# Editing a minibinder against a Mop domain protein

The target is a Mop domain-containing protein from Zunongwangia: MNNLSGKIKHIKNSEYLSEVSIELENNSIFSVFLVETPQSASYLAPDKKIKLLFKETEVIISKHLMPEISIRNQLKAEIIEIKPGKILSEIVLKSAVGEIKSLLSSALLQQMNFAESQEVLILVKANEIMLSE

The starting design is an 89-residue minibinder: VRVTSNLFVVIAKDDDALIAAIRAEIAKRRGGYPVPPESIRLVPDDDDDDDEVNLNVSFTVEADPDDVVALADVATEIRAEVRELVRNN

Predicted structure:
């Protein structure tokens, strides 16, 4: 489980759905979708400290640092460790906001030729992020 | 400590039995990791499709342990169980 710290910056909501903009420690903005509103959940307010939680299997890695892709949540990171497995392999990354882990196919790992110290982009879909106060 | 999670599932329009089954699955007691019933939100999206509807699902896992990762793992299990329940119907 990846765990990042941030602060709620902006909330755009409809009747039951909110898009929550969270400023990370490096001033990057991540978006999270919730089936709650500021009216239904008091923790949904500007300047509230929040944790962002997402599974290692939900972390996408791109060698391209500026891809044309429909995922807004993007963060530059450096590969610091590659842990090969039989079916799934783990990549440990360092970012300006902390350590991030990704799980991917071991077959795909062999094809992509990732290397330690390589700068990459990590991507996470807004609907795969959980929040904790 | 609490963790809030959500997911979207596609279900048959007006399938109240499935909605009730999803609520019951989320509400199942998972040792020390309760989901408060008032945190469970199941909101069908009203679109123009006659046969299917998007169901917006939200819930919160609460516990006294300060291990946020354990709560997030339980929330992840709940999401997977709800997806499996929908797939089998």
């Amino acid at each position: 489980m990846n765990n990042l710290s941030g602060k709620i910056k902006h909330i755009k909501n409809s009747e039951y759905l909110s898009e929550v903009s969270i400023e990370l420690e490096n001033n990057s903005i991540f978006s999270v979708f919730l089936v709650e509103t500021p009216q239904s959940a008091s923790y949904l307010a500007p300047d509230k400290k929040i944790k962002l939680l997402f599974k290692e299997t939900e972390v996408i890695i791109s060698k391209h640092l500026m891809p044309e892709i429909s995922i807004r949540n993007q963060l530059k990171a450096e590969i610091i460790e590659i842990k090969p497995g039989k079916i799934l392999s783990e990549i440990v990354l360092k970012s300006a906001v902390g350590e991030i882990k990704s799980l991917l196919s071991s077959a795909l790992l062999q094809q992509m030729n990732f290397a330690e110290s390589q700068e990459v982009l990590i991507l996470v879909k807004a609907n795969e992020i959980m929040l904790s106060e | 400590v609490r963790v809030t999670s959500n997911l979207f599932v596609v279900i048959a329009k007006d399938d109240d039995a499935l909605i009730a089954a999803i609520r019951a699955e989320i509400a199942k007691r998972r040792g020390g990791y309760p989901v408060p019933p008032e945190s469970i939100r199941l909101v069908p999206d009203d679109d123009d499709d006659d046969d299917e509807v998007n169901l917006n699902v939200s819930f919160t896992v609460e516990a006294d342990p300060d291990d946020v990762v354990a709560l997030a793992d339980v929330a992840t299990e709940i999401r997977a169980e709800v997806r499996e329940l929908v797939r089998n119907n």

All structures and binding outcomes here come from prediction, not measurement.

The binder's first strand pairs with a target strand, Thr4 bonding backbone to backbone with target Leu131. Alongside, Val3 rests on target Leu53 and Met130, and Phe8 on target Leu17 and Asn127. The second and third strands reach target Tyr16 and Val35. The second helix covers target Met1 and Leu53 and makes two salt bridges, Asp73 to target Lys55 and Arg79 to target Glu128.

Each mutant is built from, and compared with, the best design so far, called the template.

## Mutant 1

Under R2E/R79N, the predicted interface becomes far weaker. Arg2 and Arg79 pair with target Glu133 and Glu128 in the template, and the mutant cannot be placed reliably. Removing both positive charges, and reversing one, is a plausible cause.

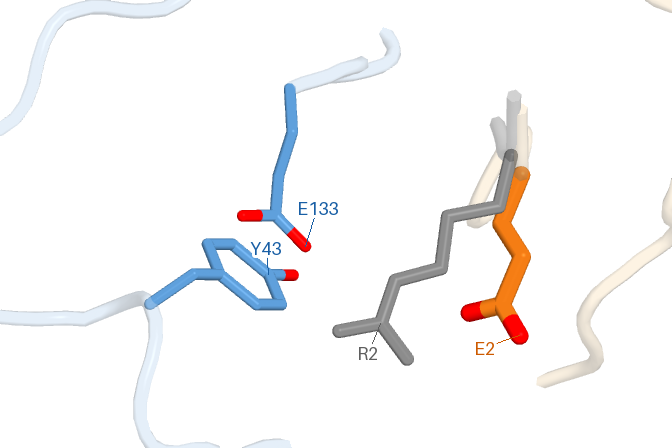
R2E near target Tyr43 and Glu133, with the old side chain gray, the new one orange and target residues blue. Each close-up shows one of several predicted models, with close polar atoms joined by dashes; a bond that most other predictions lack is treated as absent in the text.

## Mutant 2

With F8G/R41N/D45L/R79D, binding is expected to be severely compromised. No convincing complex forms. The edits strip away Phe8's ring, remove the group with which Asp45 hydrogen-bonds to target Tyr16, and put an acid where Arg79 meets target Glu128. Any of these could contribute.

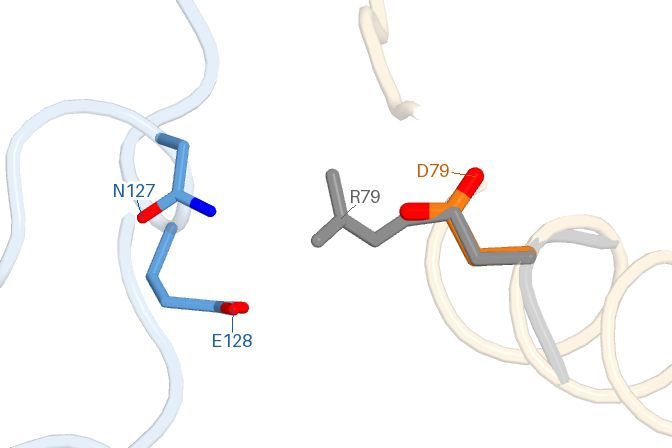
R79D, overlaid on the template's pose, with target Asn127 and Glu128.

## Mutant 3

The V57E/A75L/R83Q mutant's predicted affinity seems far lower than the template's. The original residues only graze target Val35, Met130 and Glu128, respectively, so lost contacts hardly explain why it fails to settle on the target.

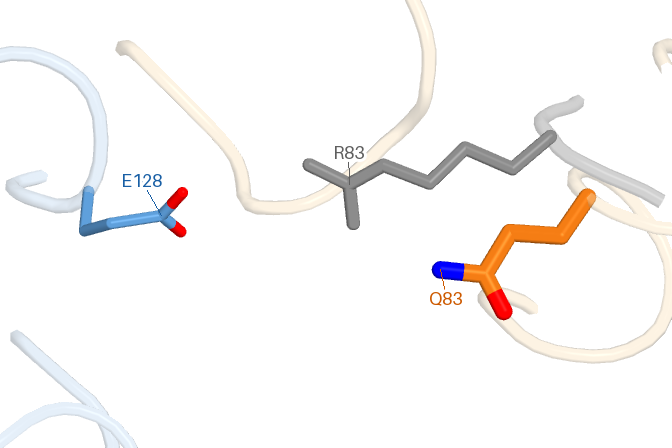
R83Q, overlaid on the template's pose, with target Glu128.

## Mutant 4

V69E/D73E looks like an improvement in the prediction, and becomes the template. Glu69 keeps the contact with target Met1 and adds target Asn3. Glu73 preserves the salt bridge while also lying against target Met1 and Lys55. Longer side chains probably cover this patch better, despite the like charge of target Glu56 nearby. Elsewhere, Arg41 gains a hydrogen bond to the backbone of target Val35.

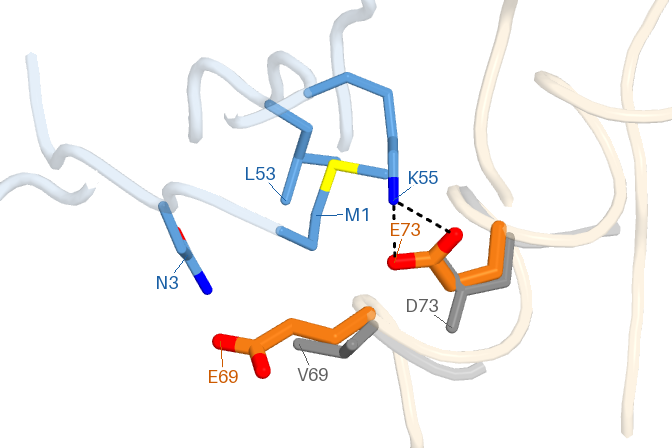
V69E/D73E with target Met1, Asn3, Leu53 and Lys55.

## Mutant 5

Under V1M/T76V/R83E, the modelled interface becomes neither stronger nor weaker, and the template stays. Val76 adds contact with target Met130, while position 83 loses the salt bridge it now makes to target Glu128, and two hydrogen bonds to the target backbone disappear. Gains and losses may cancel, or each may matter little.

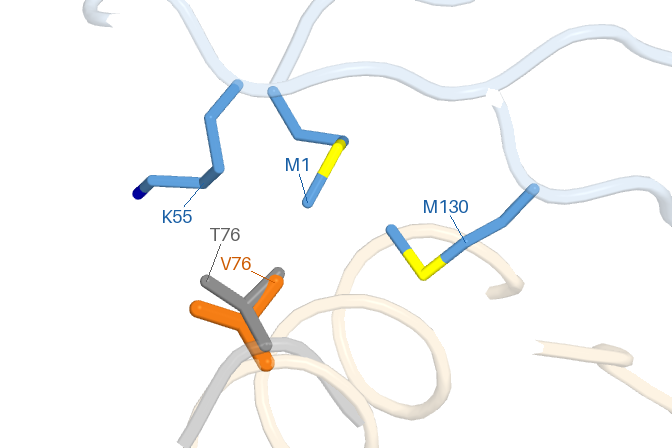
T76V with target Met1, Lys55 and Met130.

## Mutant 6

With S5G/E73K, predicted binding is badly compromised, and no dependable pose emerges. Lysine replaces the acidic partner of target Lys55, presumably turning attraction into repulsion. Glycine also removes the side chain touching target Met130 and may loosen the first strand.

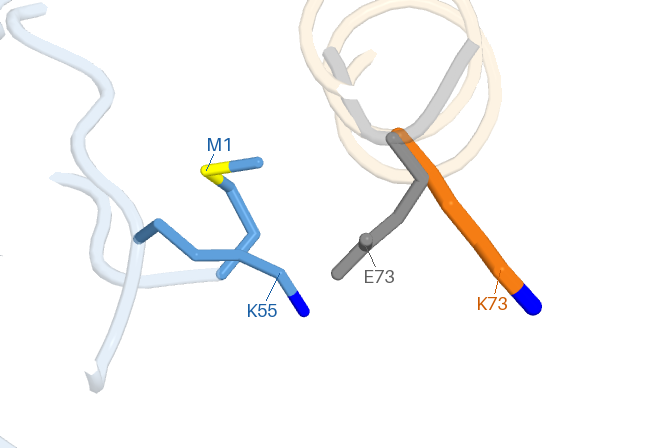
E73K with target Met1 and Lys55.

## Mutant 7

For V3R/F8D/A72G/R83M, computed affinity appears much lower, and the binder's placement is uncertain. Val3 and Phe8 trade largely nonpolar contacts for charges, while Ala72 loses the methyl that meets target Met1 and Leu53. Together these likely dismantle the hydrophobic part of the interface.

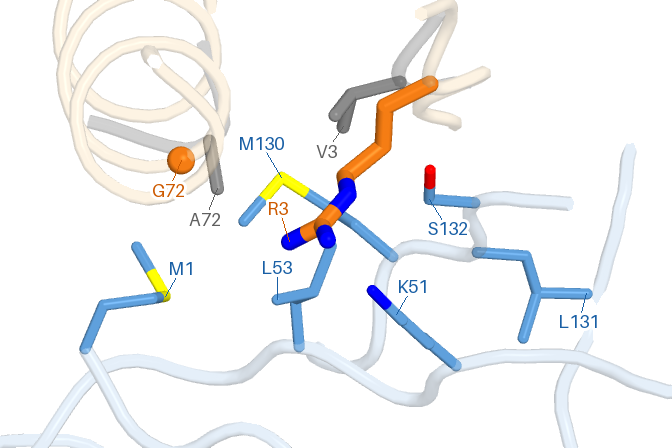
V3R/A72G, overlaid on the template's pose, with target Met1, Lys51, Leu53, Met130, Leu131 and Ser132.

## Mutant 8

Frankly, V3M/F8W looks like a long step backward in the prediction, with no trustworthy complex. Both residues stay hydrophobic but grow. I suspect that space is limited at target Leu53 and Met130, at target Leu17, or at both sites.

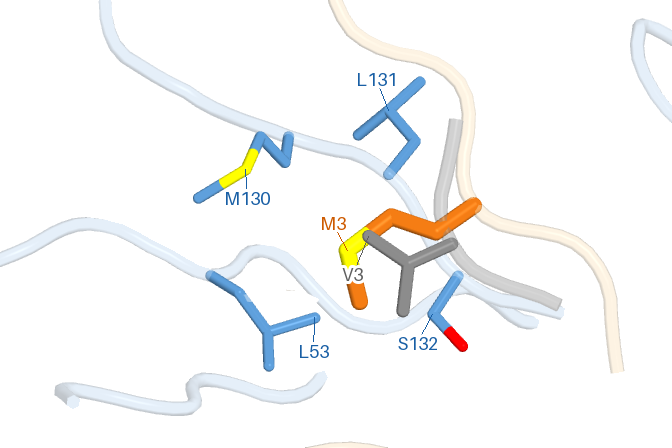
V3M with target Leu53, Met130, Leu131 and Ser132.

## Mutant 9

Under R41K/V43I, the predicted interface becomes stronger, and both edits carry forward. Lys41 exchanges arginine's hydrogen bond to the target Val35 backbone for a salt bridge with target Glu36 and a hydrogen bond to target Ser40. Ile43 stays against target Tyr16. The new polar pairing may explain the gain, though isoleucine's extra bulk could help too.

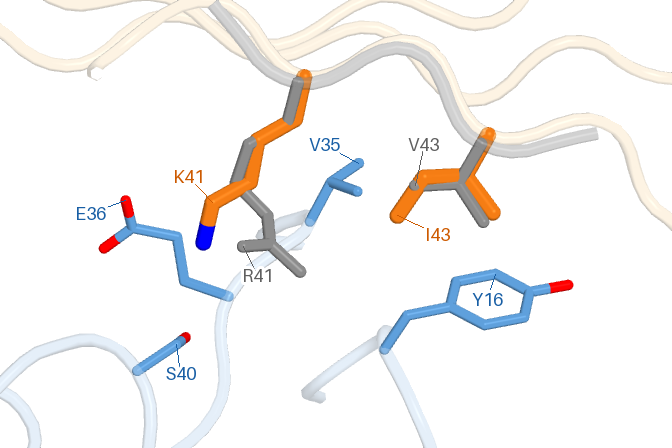
R41K/V43I with target Tyr16, Val35, Glu36 and Ser40.

## Mutant 10

With S5A/R29P/G31E/L71A, binding is expected to improve, and this becomes the template. Ala5 touches target Met130 as serine does, but a methyl may suit that nonpolar neighbour better. Glu69 also gains a hydrogen bond to target Asn3. The other three positions make no lasting target contact, though they could act through the fold.

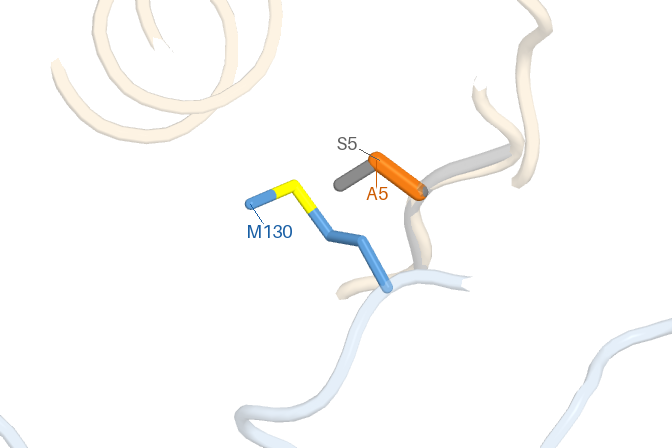
S5A with target Met130.

## Mutant 11

The A5F/V68E/E73D/T76H mutant's modelled affinity seems far lower, despite added contacts. Phe5 reaches target Glu128, and Glu68 bonds with target Asn3, Lys51 and Ser132. Asp73 keeps its salt bridge but no longer nestles against target Met1 and Lys55. That loss, crowding at position 5, or burying a charge beside target Leu53 might outweigh the additions.

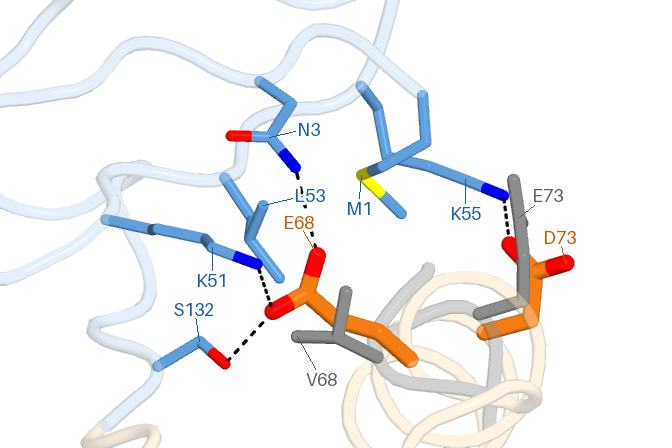
V68E/E73D with target Met1, Asn3, Lys51, Leu53, Lys55 and Ser132.

## Mutant 12

V57A/A75D/R83Y looks like a major setback for predicted binding. Asp75 forms a salt bridge with target Lys55, but Glu73 and Thr76 both lose hold of that lysine. The new acid apparently competes for an existing partner. Tyr83 also gives up the bridge to target Glu128.

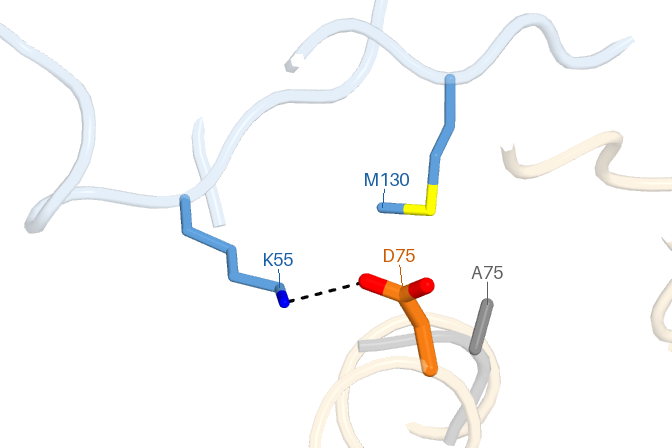
A75D with target Lys55 and Met130.

## Mutant 13

Under I43V/D45R/E73D, the computed interface becomes weaker. Val43 still touches target Tyr16, but Arg45 loses the hydrogen bond to it. Asp73 retains only its salt bridge, and Lys41 loses its bridge to target Glu36. Several modest losses probably add up.

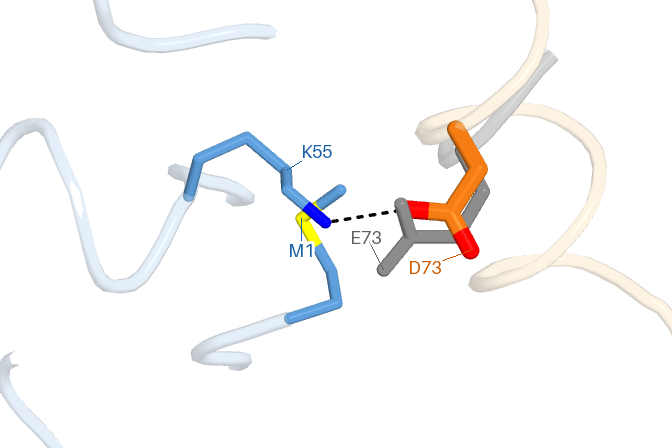
E73D with target Met1 and Lys55.

## Mutant 14

With R2P/E69L/E73R/R83Y, predicted binding suffers heavily. Pro2 keeps the backbone hydrogen bond to target Ser132, but Leu69 cannot hydrogen-bond to target Asn3, and Tyr83 leaves target Glu128. Arg73 pairs with target Glu56 while bringing positive charge close to target Lys55, probably a poor trade.

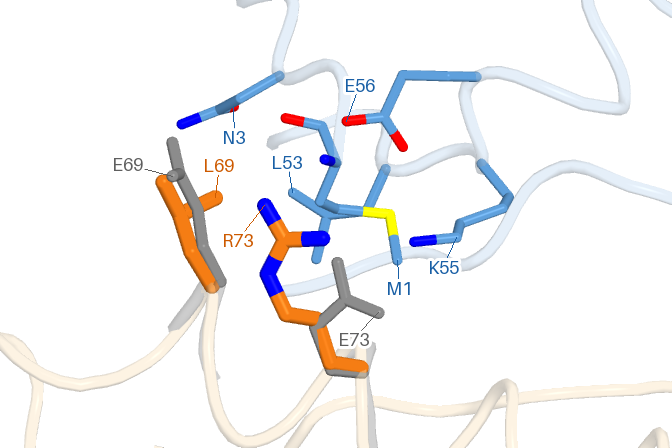
E69L/E73R with target Met1, Asn3, Leu53, Lys55 and Glu56.

## Mutant 15

For D45L/N56Q, predicted affinity appears lower than the template's. Both positions let go of target Tyr16: Leu45 cannot make the hydrogen bond, and Gln56 touches only target Val35. This suggests that the tyrosine is worth holding.

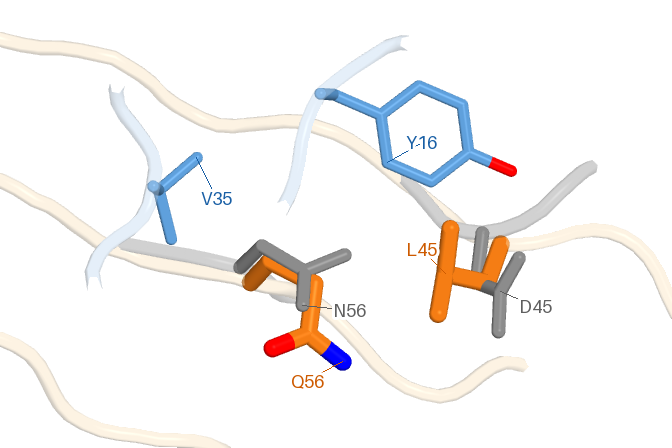
D45L/N56Q with target Tyr16 and Val35.

## Mutant 16

Honestly, I43V/S58I/E69Y looks like a large step backward in the prediction. Ile58 spreads across target Leu34, Val35 and Glu36, while Asn6 loses a hydrogen bond to the backbone there, perhaps through crowding. Tyr69 keeps glutamate's packing but not its hydrogen bond to target Asn3.

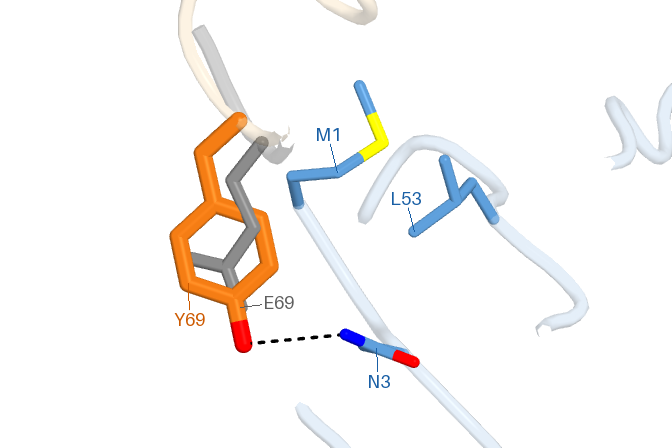
E69Y with target Met1, Asn3 and Leu53.

## Mutant 17

Under D14G/S58G/T76S, the modelled interface becomes stronger, and all three edits enter the template. Gly14 makes no steady contact, Gly58 only brushes target Val35, and Ser76 stays against target Lys55. Thr4 gains a hydrogen bond to target Tyr43. Smaller side chains may let the binder seat better, though no edit is isolated.

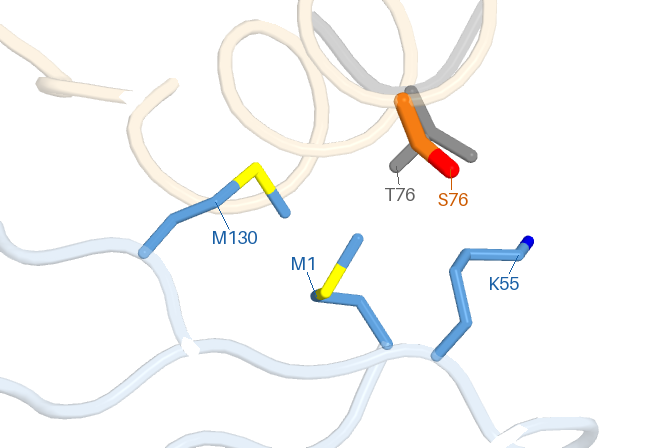
T76S with target Met1, Lys55 and Met130.

## Mutant 18

With E73I/R83Y, binding is predicted to be compromised. Ile73 forfeits glutamate's salt bridge to target Lys55 and its hydrogen bond to the target Met1 backbone. Tyr83 loses the bridge to target Glu128, but mutant 5 tolerates that loss, so position 73 is the likelier cause.

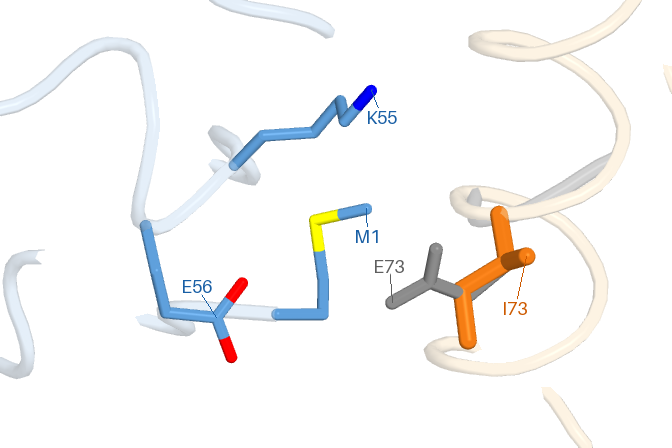
E73I with target Met1, Lys55 and Glu56.

## What the target wants

The best design is mutant 17, predicted to bind far better than the start: VRVTANLFVVIAKGDDALIAAIRAEIAKPREGYPVPPESIKLIPDDDDDDDEVNLNVGFTVEADPDDVEAAAEVASEIRAEVRELVRNN

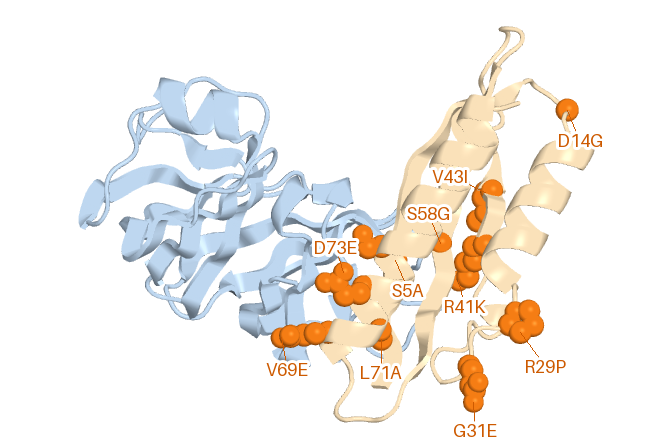
The final complex, with the target pale blue, the binder pale orange and side chains changed from the start as orange spheres.

The predictions favor a first strand anchored by Thr4 and Asn6, which hydrogen-bond to the target backbone. Compact Val3 and Ala5 cover the target's Leu53–Met130 patch, and Phe8 lies against target Leu17, Phe33 and Asn127. On the neighbouring strands, they favor Lys41 for target Glu36 and Ser40, Ile43 and an unchanged Asp45 near target Tyr16, and a small residue at 58.

On the helix, they favor glutamates at 69 and 73, long enough to both pack and bond around target Met1, Asn3 and Lys55. Small Ala72 and Ser76 sit alongside, while Arg79 and the seemingly less critical Arg83 pair with target Glu128.

They disfavor bulk or charge at binder positions 3, 5 and 8, positive charge at 73, and a competing acid at 75. Because every mutant combines edits, these preferences for single positions remain inferences.